User: A cysteine sits in the target strand that this minibinder pairs with. The target is a universal stress protein from Chitinophagaceae, and the binder has 78 residues.

Target: MTNILVPTDFTAYSLMMAEQAMKNGNYEKCNIVLFHAFQPPVSPLDMLGAGHRDPSCELMSEPFRQACKQLKDSHGSRINKIIVRCMTGSTRSVFRNFVEANDIDLIYCPEDYYFKPVHDRSVDPQFLFKKCGVPVLKSGVRKTEPVYEQPFMPSFPMAAQ

Starting binder: HDDDEDDEEEEEEKKELVRQIKSRLDSYLKEQKNSGFKILKVEVGKDSIEIKVLISPNTSIYWLVKDGELSSERTIEF

Predicted structure:
Amino acid sequence: MTNILVPTDFTAYSLMMAEQAMKNGNYEKCNIVLFHAFQPPVSPLDMLGAGHRDPSCELMSEPFRQACKQLKDSHGSRINKIIVRCMTGSTRSVFRNFVEANDIDLIYCPEDYYFKPVHDRSVDPQFLFKKCGVPVLKSGVRKTEPVYEQPFMPSFPMAAQ
Amino acid sequence: HDDDEDDEEEEEEKKELVRQIKSRLDSYLKEQKNSGFKILKVEVGKDSIEIKVLISPNTSIYWLVKDGELSSERTIEF
């Protein structure tokens, strides 16, 4: 079972990236780990207190939850689980521990990945992915021979929903 | 004896930290009013602390203290 980490902004865009990651290799079956990192609070123990709100609760919308279920159901022969993992911590050392603890086999972060800070405490994951102990795949679509020098033959439409 | 006393103080500080973390988790479970909340793991090593909590059938929290750094992760499974 291959565990593929894909950064998420809690929108359908990150689920399109997850689908591309699954399709990019010859994985018989995979788990998709949708990853987001948050800055730690001053006291991490306060994350569980009555006055502290988990940022992931604000970001896990019902449309996003339904889109996760739909992606899994649409690819049930190739996707075993879709798992959202929100890490609180912002150092590479913490991320290496996360990678090890969660048995991450590879990270999919395409060349055109754009970090959108969807929360004040969101951390750009690209810094964390450097020297993290597992491969980082940057190409979600292998460019094939049909990519010609002719400017009117695009290989892949961008900005699709 | 200073070295021995320092080692004993460090072990007692780690035990107290684990006790405080566990107490905070118990308080959290009561505040959430969720019958599915369970403390699954509390481990204290020489250089690490691990705590895992199941807060619903598909949602868990994992806490790690390692190399002097505290982190957590919240997991939601689909």

How does the binder sit?

Advisor: Its fourth strand runs along that target strand, while its helix lies against the target's L45, L48 and A50. All structures and outcomes here are computed, with no measured affinities behind them.

User: If the binder carried E69K, would binding get stronger?

Advisor: No, it is predicted to weaken sharply. Binder E69 hydrogen-bonds to the target's T91 and S93 and rests on V94. Lysine cannot accept hydrogen bonds, which may be why the variant has no reliable placement.

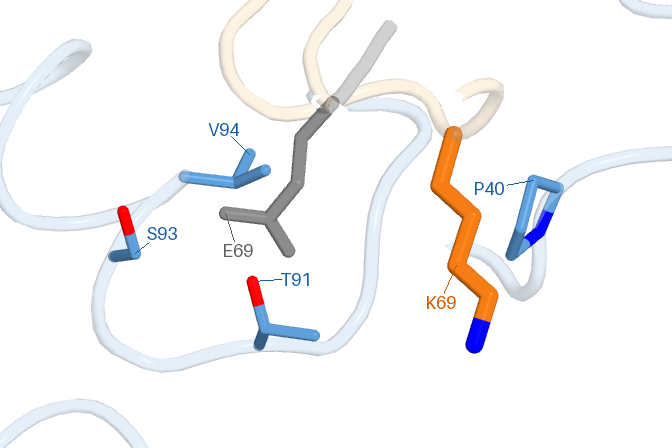
E69K overlaid on the earlier pose near target T91, S93 and V94, with the old side chain gray, the new orange and target residues blue. The close-ups each come from a single predicted structure, whose polar contacts are dashed; the text follows the consensus of the predictions, so the two can differ.

User: Evaluate the effect of E31D+L64R+L70K+F78E on affinity.

Advisor: Predicted affinity falls steeply, and the complex becomes uncertain. Binder E31, which hydrogen-bonds to the target's A50 backbone, is shortened. Charges replace L64, L70 and F78, which lie against target N97, P44 and a pocket including C68, I82 and V84, respectively. Lost nonpolar contact is a plausible cause, but no single mutation can be blamed.

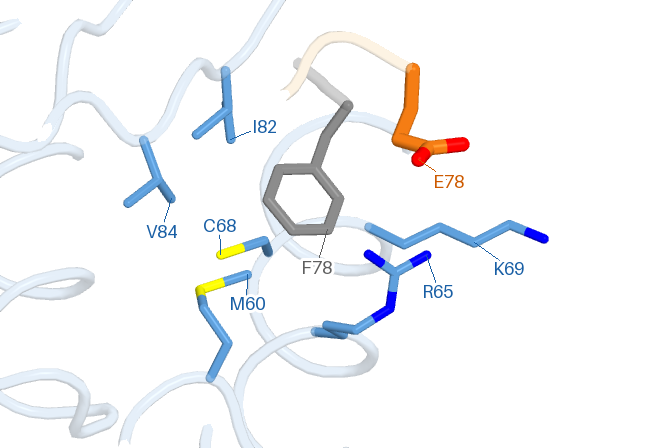
F78E among target M60, R65, C68, K69, I82 and V84.

User: What is your best estimate for E77R?

Advisor: It greatly weakens binding, by this estimate. Binder E77 forms a salt bridge with target K81 and touches I83. Arginine would remove that charge pairing, but with no dependable pose the cause is unclear.

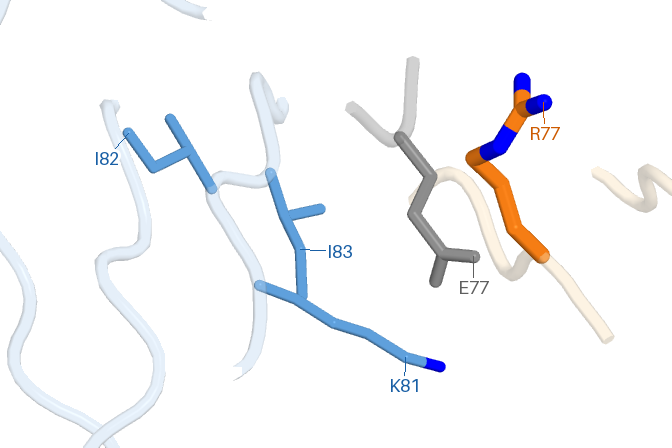
E77R overlaid on the earlier pose beside target K81 and I83.

User: Would L25I make binding stronger?

Advisor: No, the prediction is weaker binding. Neither side chain at this binder helix position keeps a steady hold on the target, so contacts don't explain it.

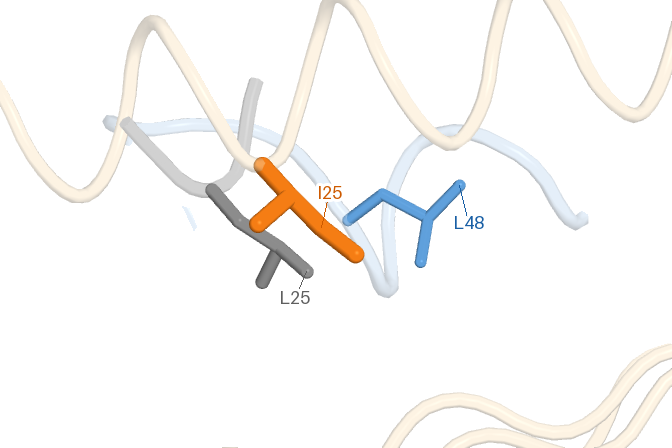
L25I near target L48.

User: How does Y28H+S71P+E73S+I76L affect affinity?

Advisor: Computed affinity drops heavily, and the binder's position is unresolved. The original residues touch target L48, V94, F98 and M60, respectively, and binder E73 also bonds to target R85 and N102. Proline could distort the pairing strand, though this round cannot separate the mutations.

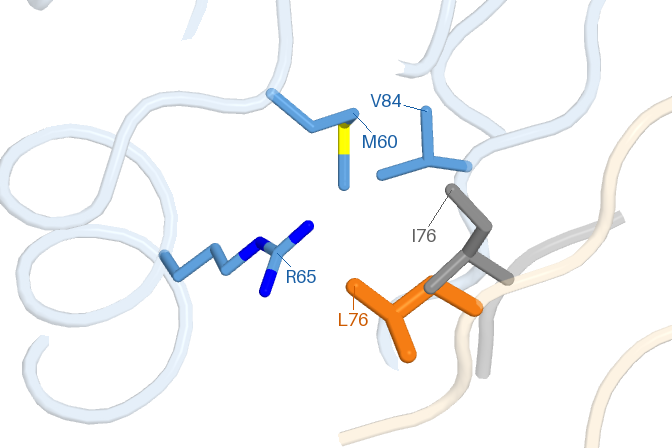
I76L near target M60, R65 and V84.

User: Does R74F strengthen, weaken or preserve binding?

Advisor: It strengthens it greatly, by this estimate, and becomes the current lead. Binder R74 forms a salt bridge with target D54. Phenylalanine gives that up but lies against both D54 and C57, keeping the backbone hydrogen bond to C86. The ring may cover this surface better, though that is a small difference for so large a gain.

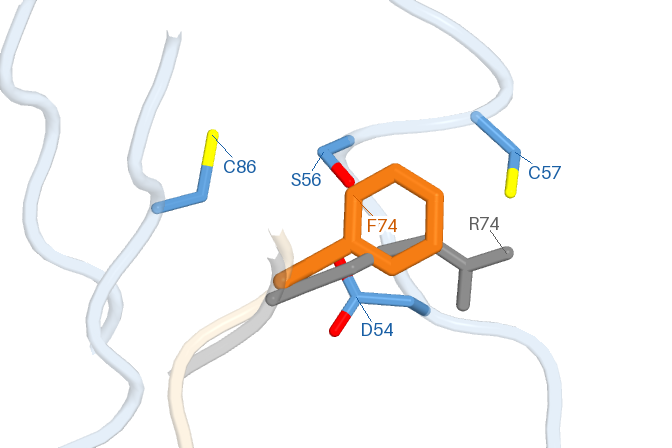
R74F beside target D54, S56, C57 and C86.

User: With L64V+K66R+E73Q+F78W added, would binding get stronger?

Advisor: No, it is expected to weaken substantially. Binder V64 loses contact with target N97 while R66 settles against it, and Q73 keeps glutamate's contacts. Binder W78 stays in the pocket but no longer touches target M60. Tryptophan may be too bulky there, but its effect isn't isolated.

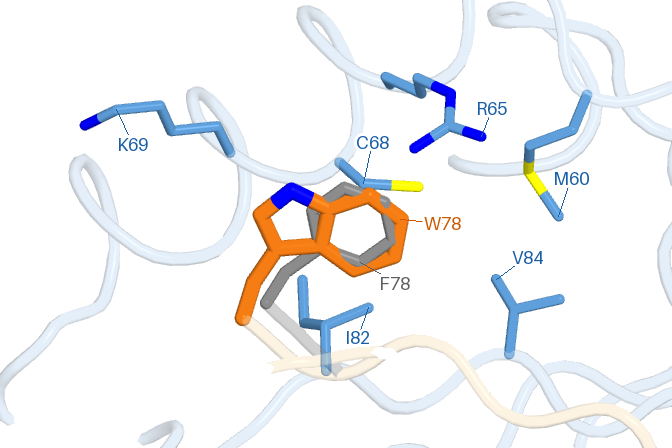
F78W among target M60, R65, C68, K69, I82 and V84.

User: Evaluate the effect of E73V.

Advisor: Predicted affinity increases, so the current lead now carries R74F+E73V. Glutamate touches target F98 and hydrogen-bonds to N102, whereas valine drops that bond and nestles against R85, M87 and F98. A branched, nonpolar side chain probably suits both the strand and this greasy patch. The gain comes despite binder F78 losing touch with target M60.

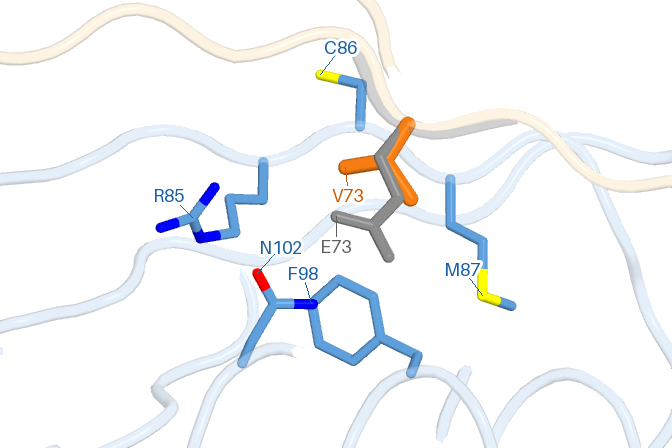
E73V near target R85, M87, F98 and N102.

User: Your best estimate for E8P?

Advisor: It preserves binding, by this estimate, and is not kept. This position early in the binder's helix makes no lasting target contact with either residue.

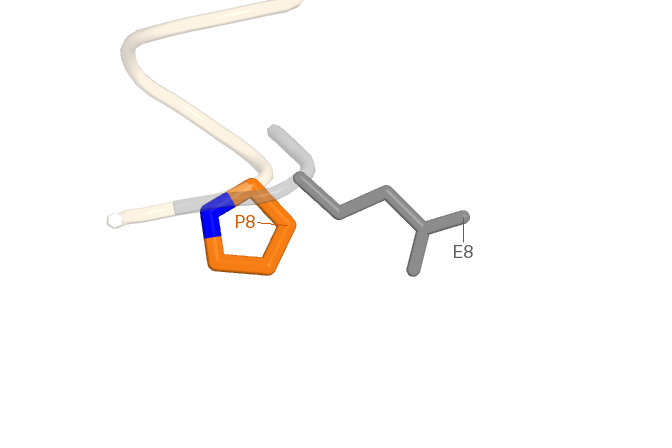
E8P, with no target residue close enough to draw.

User: Would I76M strengthen binding?

Advisor: No, predicted binding stays about the same, so isoleucine remains. Methionine keeps the contact with target M60 and the backbone bond to V84, and also reaches R65. Meanwhile binder F78 regains target M60 but loses V84, so the changes may cancel.

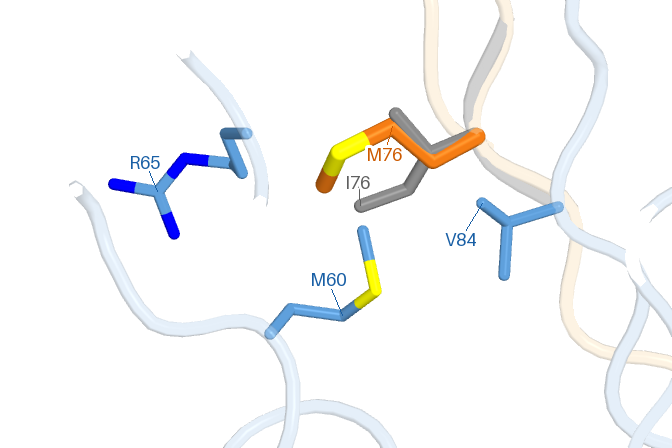
I76M beside target M60, R65 and V84.

User: What does F78H do to affinity?

Advisor: Modelled affinity decreases sharply, leaving no trustworthy pose. Binder F78 sits among target R65, C68, K69, I82 and V84. Histidine is smaller and more polar, so this single mutation suggests that the pocket needs a hydrophobic ring.

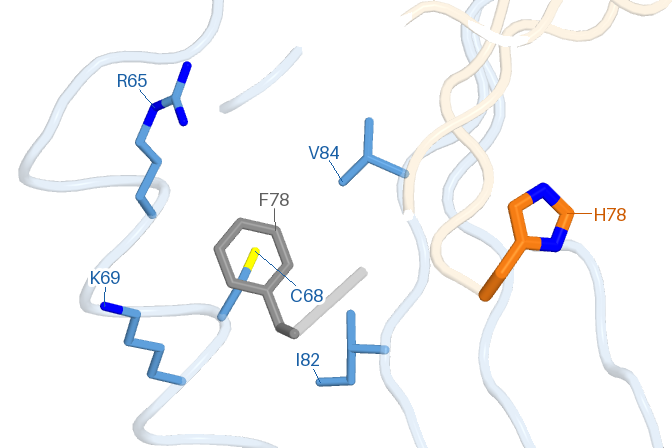
F78H overlaid on the earlier pose among target R65, C68, K69, I82 and V84.

User: On the current lead, does E77R strengthen, weaken or preserve binding?

Advisor: It preserves binding, by this estimate, and is not adopted. Arginine still touches target I83, but loses the K81 salt bridge and sits near the like charge of R85. The same mutation is very damaging in the starting binder, so perhaps the improved strand depends less on that bridge.

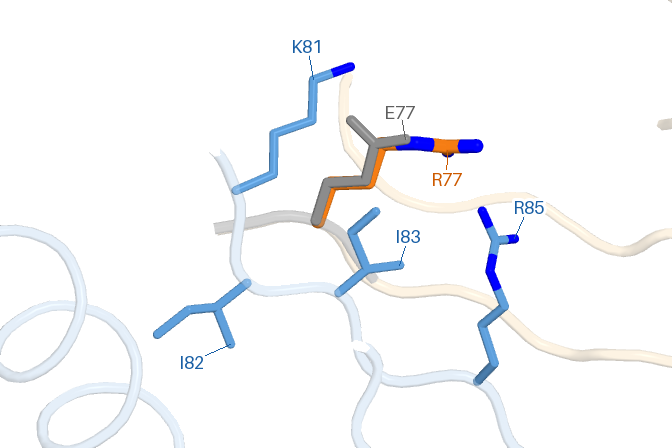
E77R near target K81, I83 and R85.

User: If the binder carried Y28F+E31F+K33R+S48D, would it bind more strongly?

Advisor: Yes, stronger binding is predicted, and all four join the current lead. On the binder's helix, F28 keeps the contact with target L48 and F31 the one with A50, both offering more hydrophobic surfaces. Binder R33 and D48 make no steady target contact.

Elsewhere, binder Y62 gains a hydrogen bond to target N102, and binder K66 meets N97 and forms a salt bridge with E100. Binder W63 and L64 lose their contacts with target M47 and N97. The credit belongs to the set as a whole.

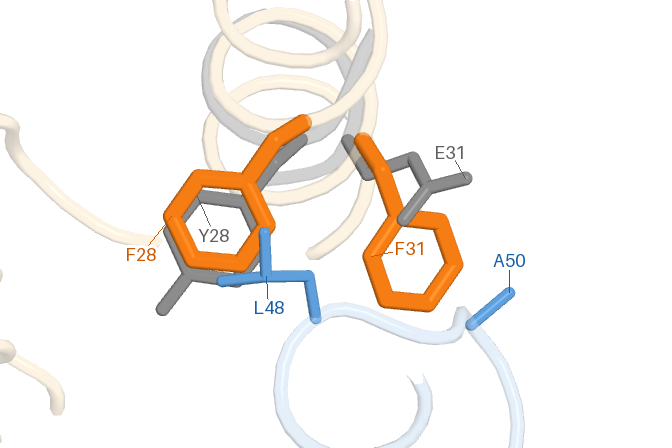
Y28F and E31F beside target L48 and A50.

User: Evaluate the effect of S71F.

Advisor: It has no discernible effect on predicted affinity, so serine stays. Serine touches only target V94, while the ring also reaches M87, N97 and F98. Binder D67 gains a hydrogen bond to target N97, and binder F74 reaches M60. Why these additions bring no benefit is unclear.

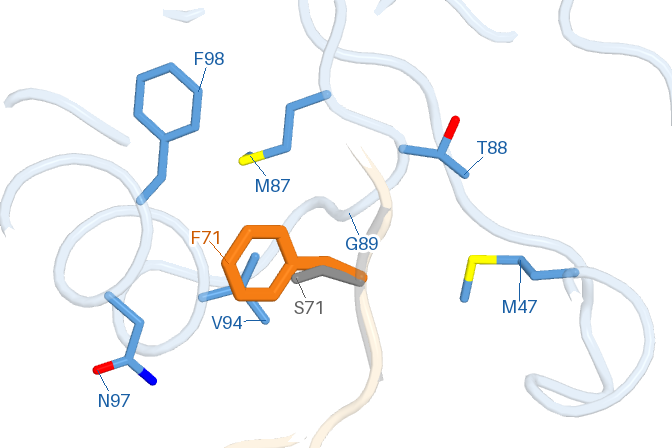
S71F near target M87, V94, N97 and F98.

User: And your estimate for Y62L+K66N+E77R+F78E?

Advisor: Binding weakens greatly, by this estimate, with no convincing arrangement of the complex. The mutations remove the side chains that bond to target N102, E100 and K81, and put a charge where F78 fills the pocket. F78E is a suspect, given the histidine result, but it never appears alone.

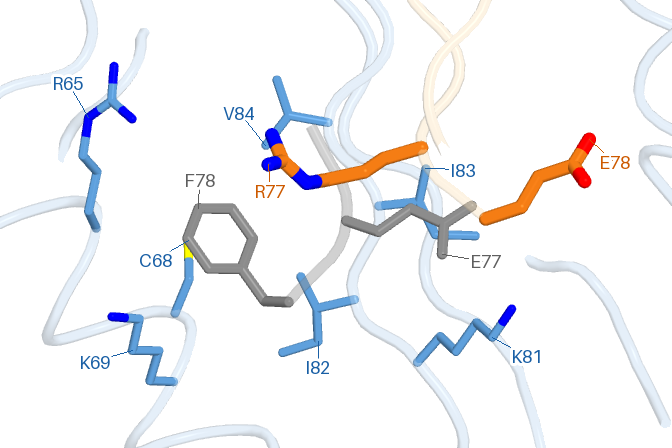
E77R and F78E overlaid on the earlier pose near target R65, C68, K81, I82 and V84.

User: Would L64I make binding stronger?

Advisor: No, it is expected to stay about the same, and leucine is kept. Binder L64 now only grazes target N97, so little is lost when isoleucine makes no steady contact.

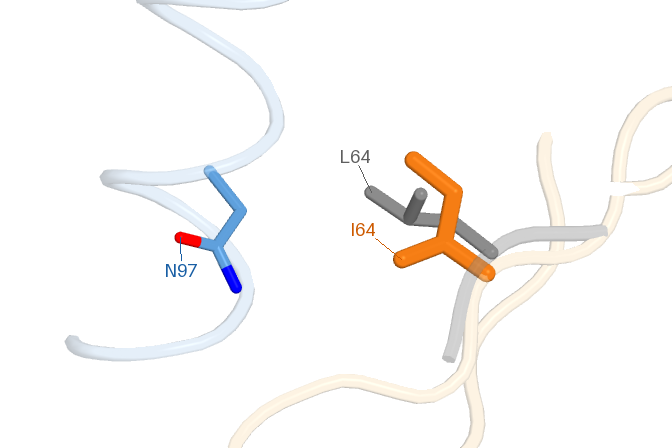
L64I near target N97.

User: How does the reversal F74R affect affinity?

Advisor: Computed affinity shows no discernible change, so phenylalanine stays. The ring rests on target D54, S56 and C57. Arginine loses C57 but restores the D54 salt bridge and hydrogen-bonds to S56, while binder I76 and F78 pick up contacts with target V84 and M60. The ring's earlier advantage therefore seems to depend on the rest of the binder.

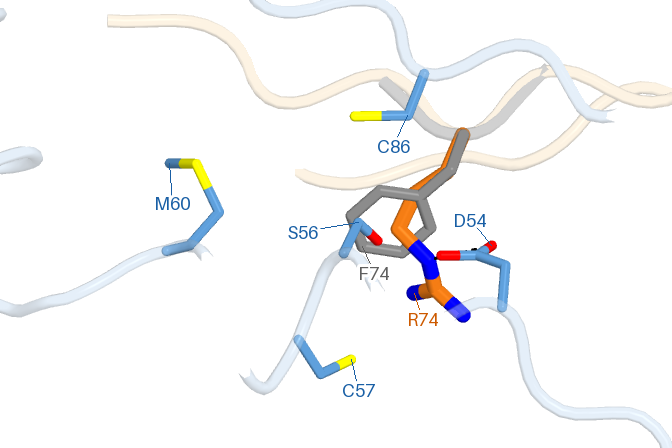
F74R beside target D54, S56, C57 and C86.

User: Which design is best overall?

Advisor: The one carrying Y28F+E31F+K33R+S48D+E73V+R74F. It is predicted to bind far better than the starting binder, with a confidently modelled interface.

Final binder: HDDDEDDEEEEEEKKELVRQIKSRLDSFLKFQRNSGFKILKVEVGKDDIEIKVLISPNTSIYWLVKDGELSSVFTIEF

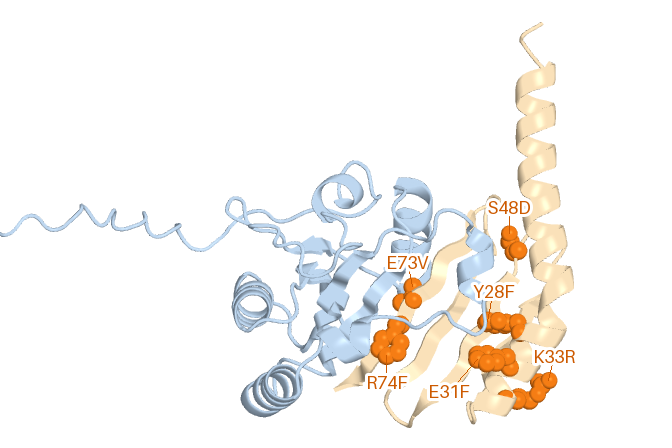
The final complex, with the target pale blue, the binder pale orange and side chains that differ from the start as orange spheres.

User: What does this target want from a binder?

Advisor: The predictions favor a strand whose positions 72, 74, 76 and 78 pair with the backbone of target T88, C86, V84 and I82. Along it, they favor phenylalanine at 78 for the pocket, valine at 73 against target M87 and F98, and glutamate at 69 for target T91 and S93.

Other binder positions look more flexible. Position 76 takes isoleucine or methionine, and 71 serine or phenylalanine. Phenylalanine at 74 and glutamate at 77 matter greatly in the starting binder, but each can give way to arginine in an improved one. On the helix, phenylalanines at 28 and 31 cover target L48 and A50, though they are favored only as part of a group.

The predictions argue against a polar side chain at binder position 78, lysine at 69 and isoleucine at 25, and against assuming that extra contacts mean tighter binding.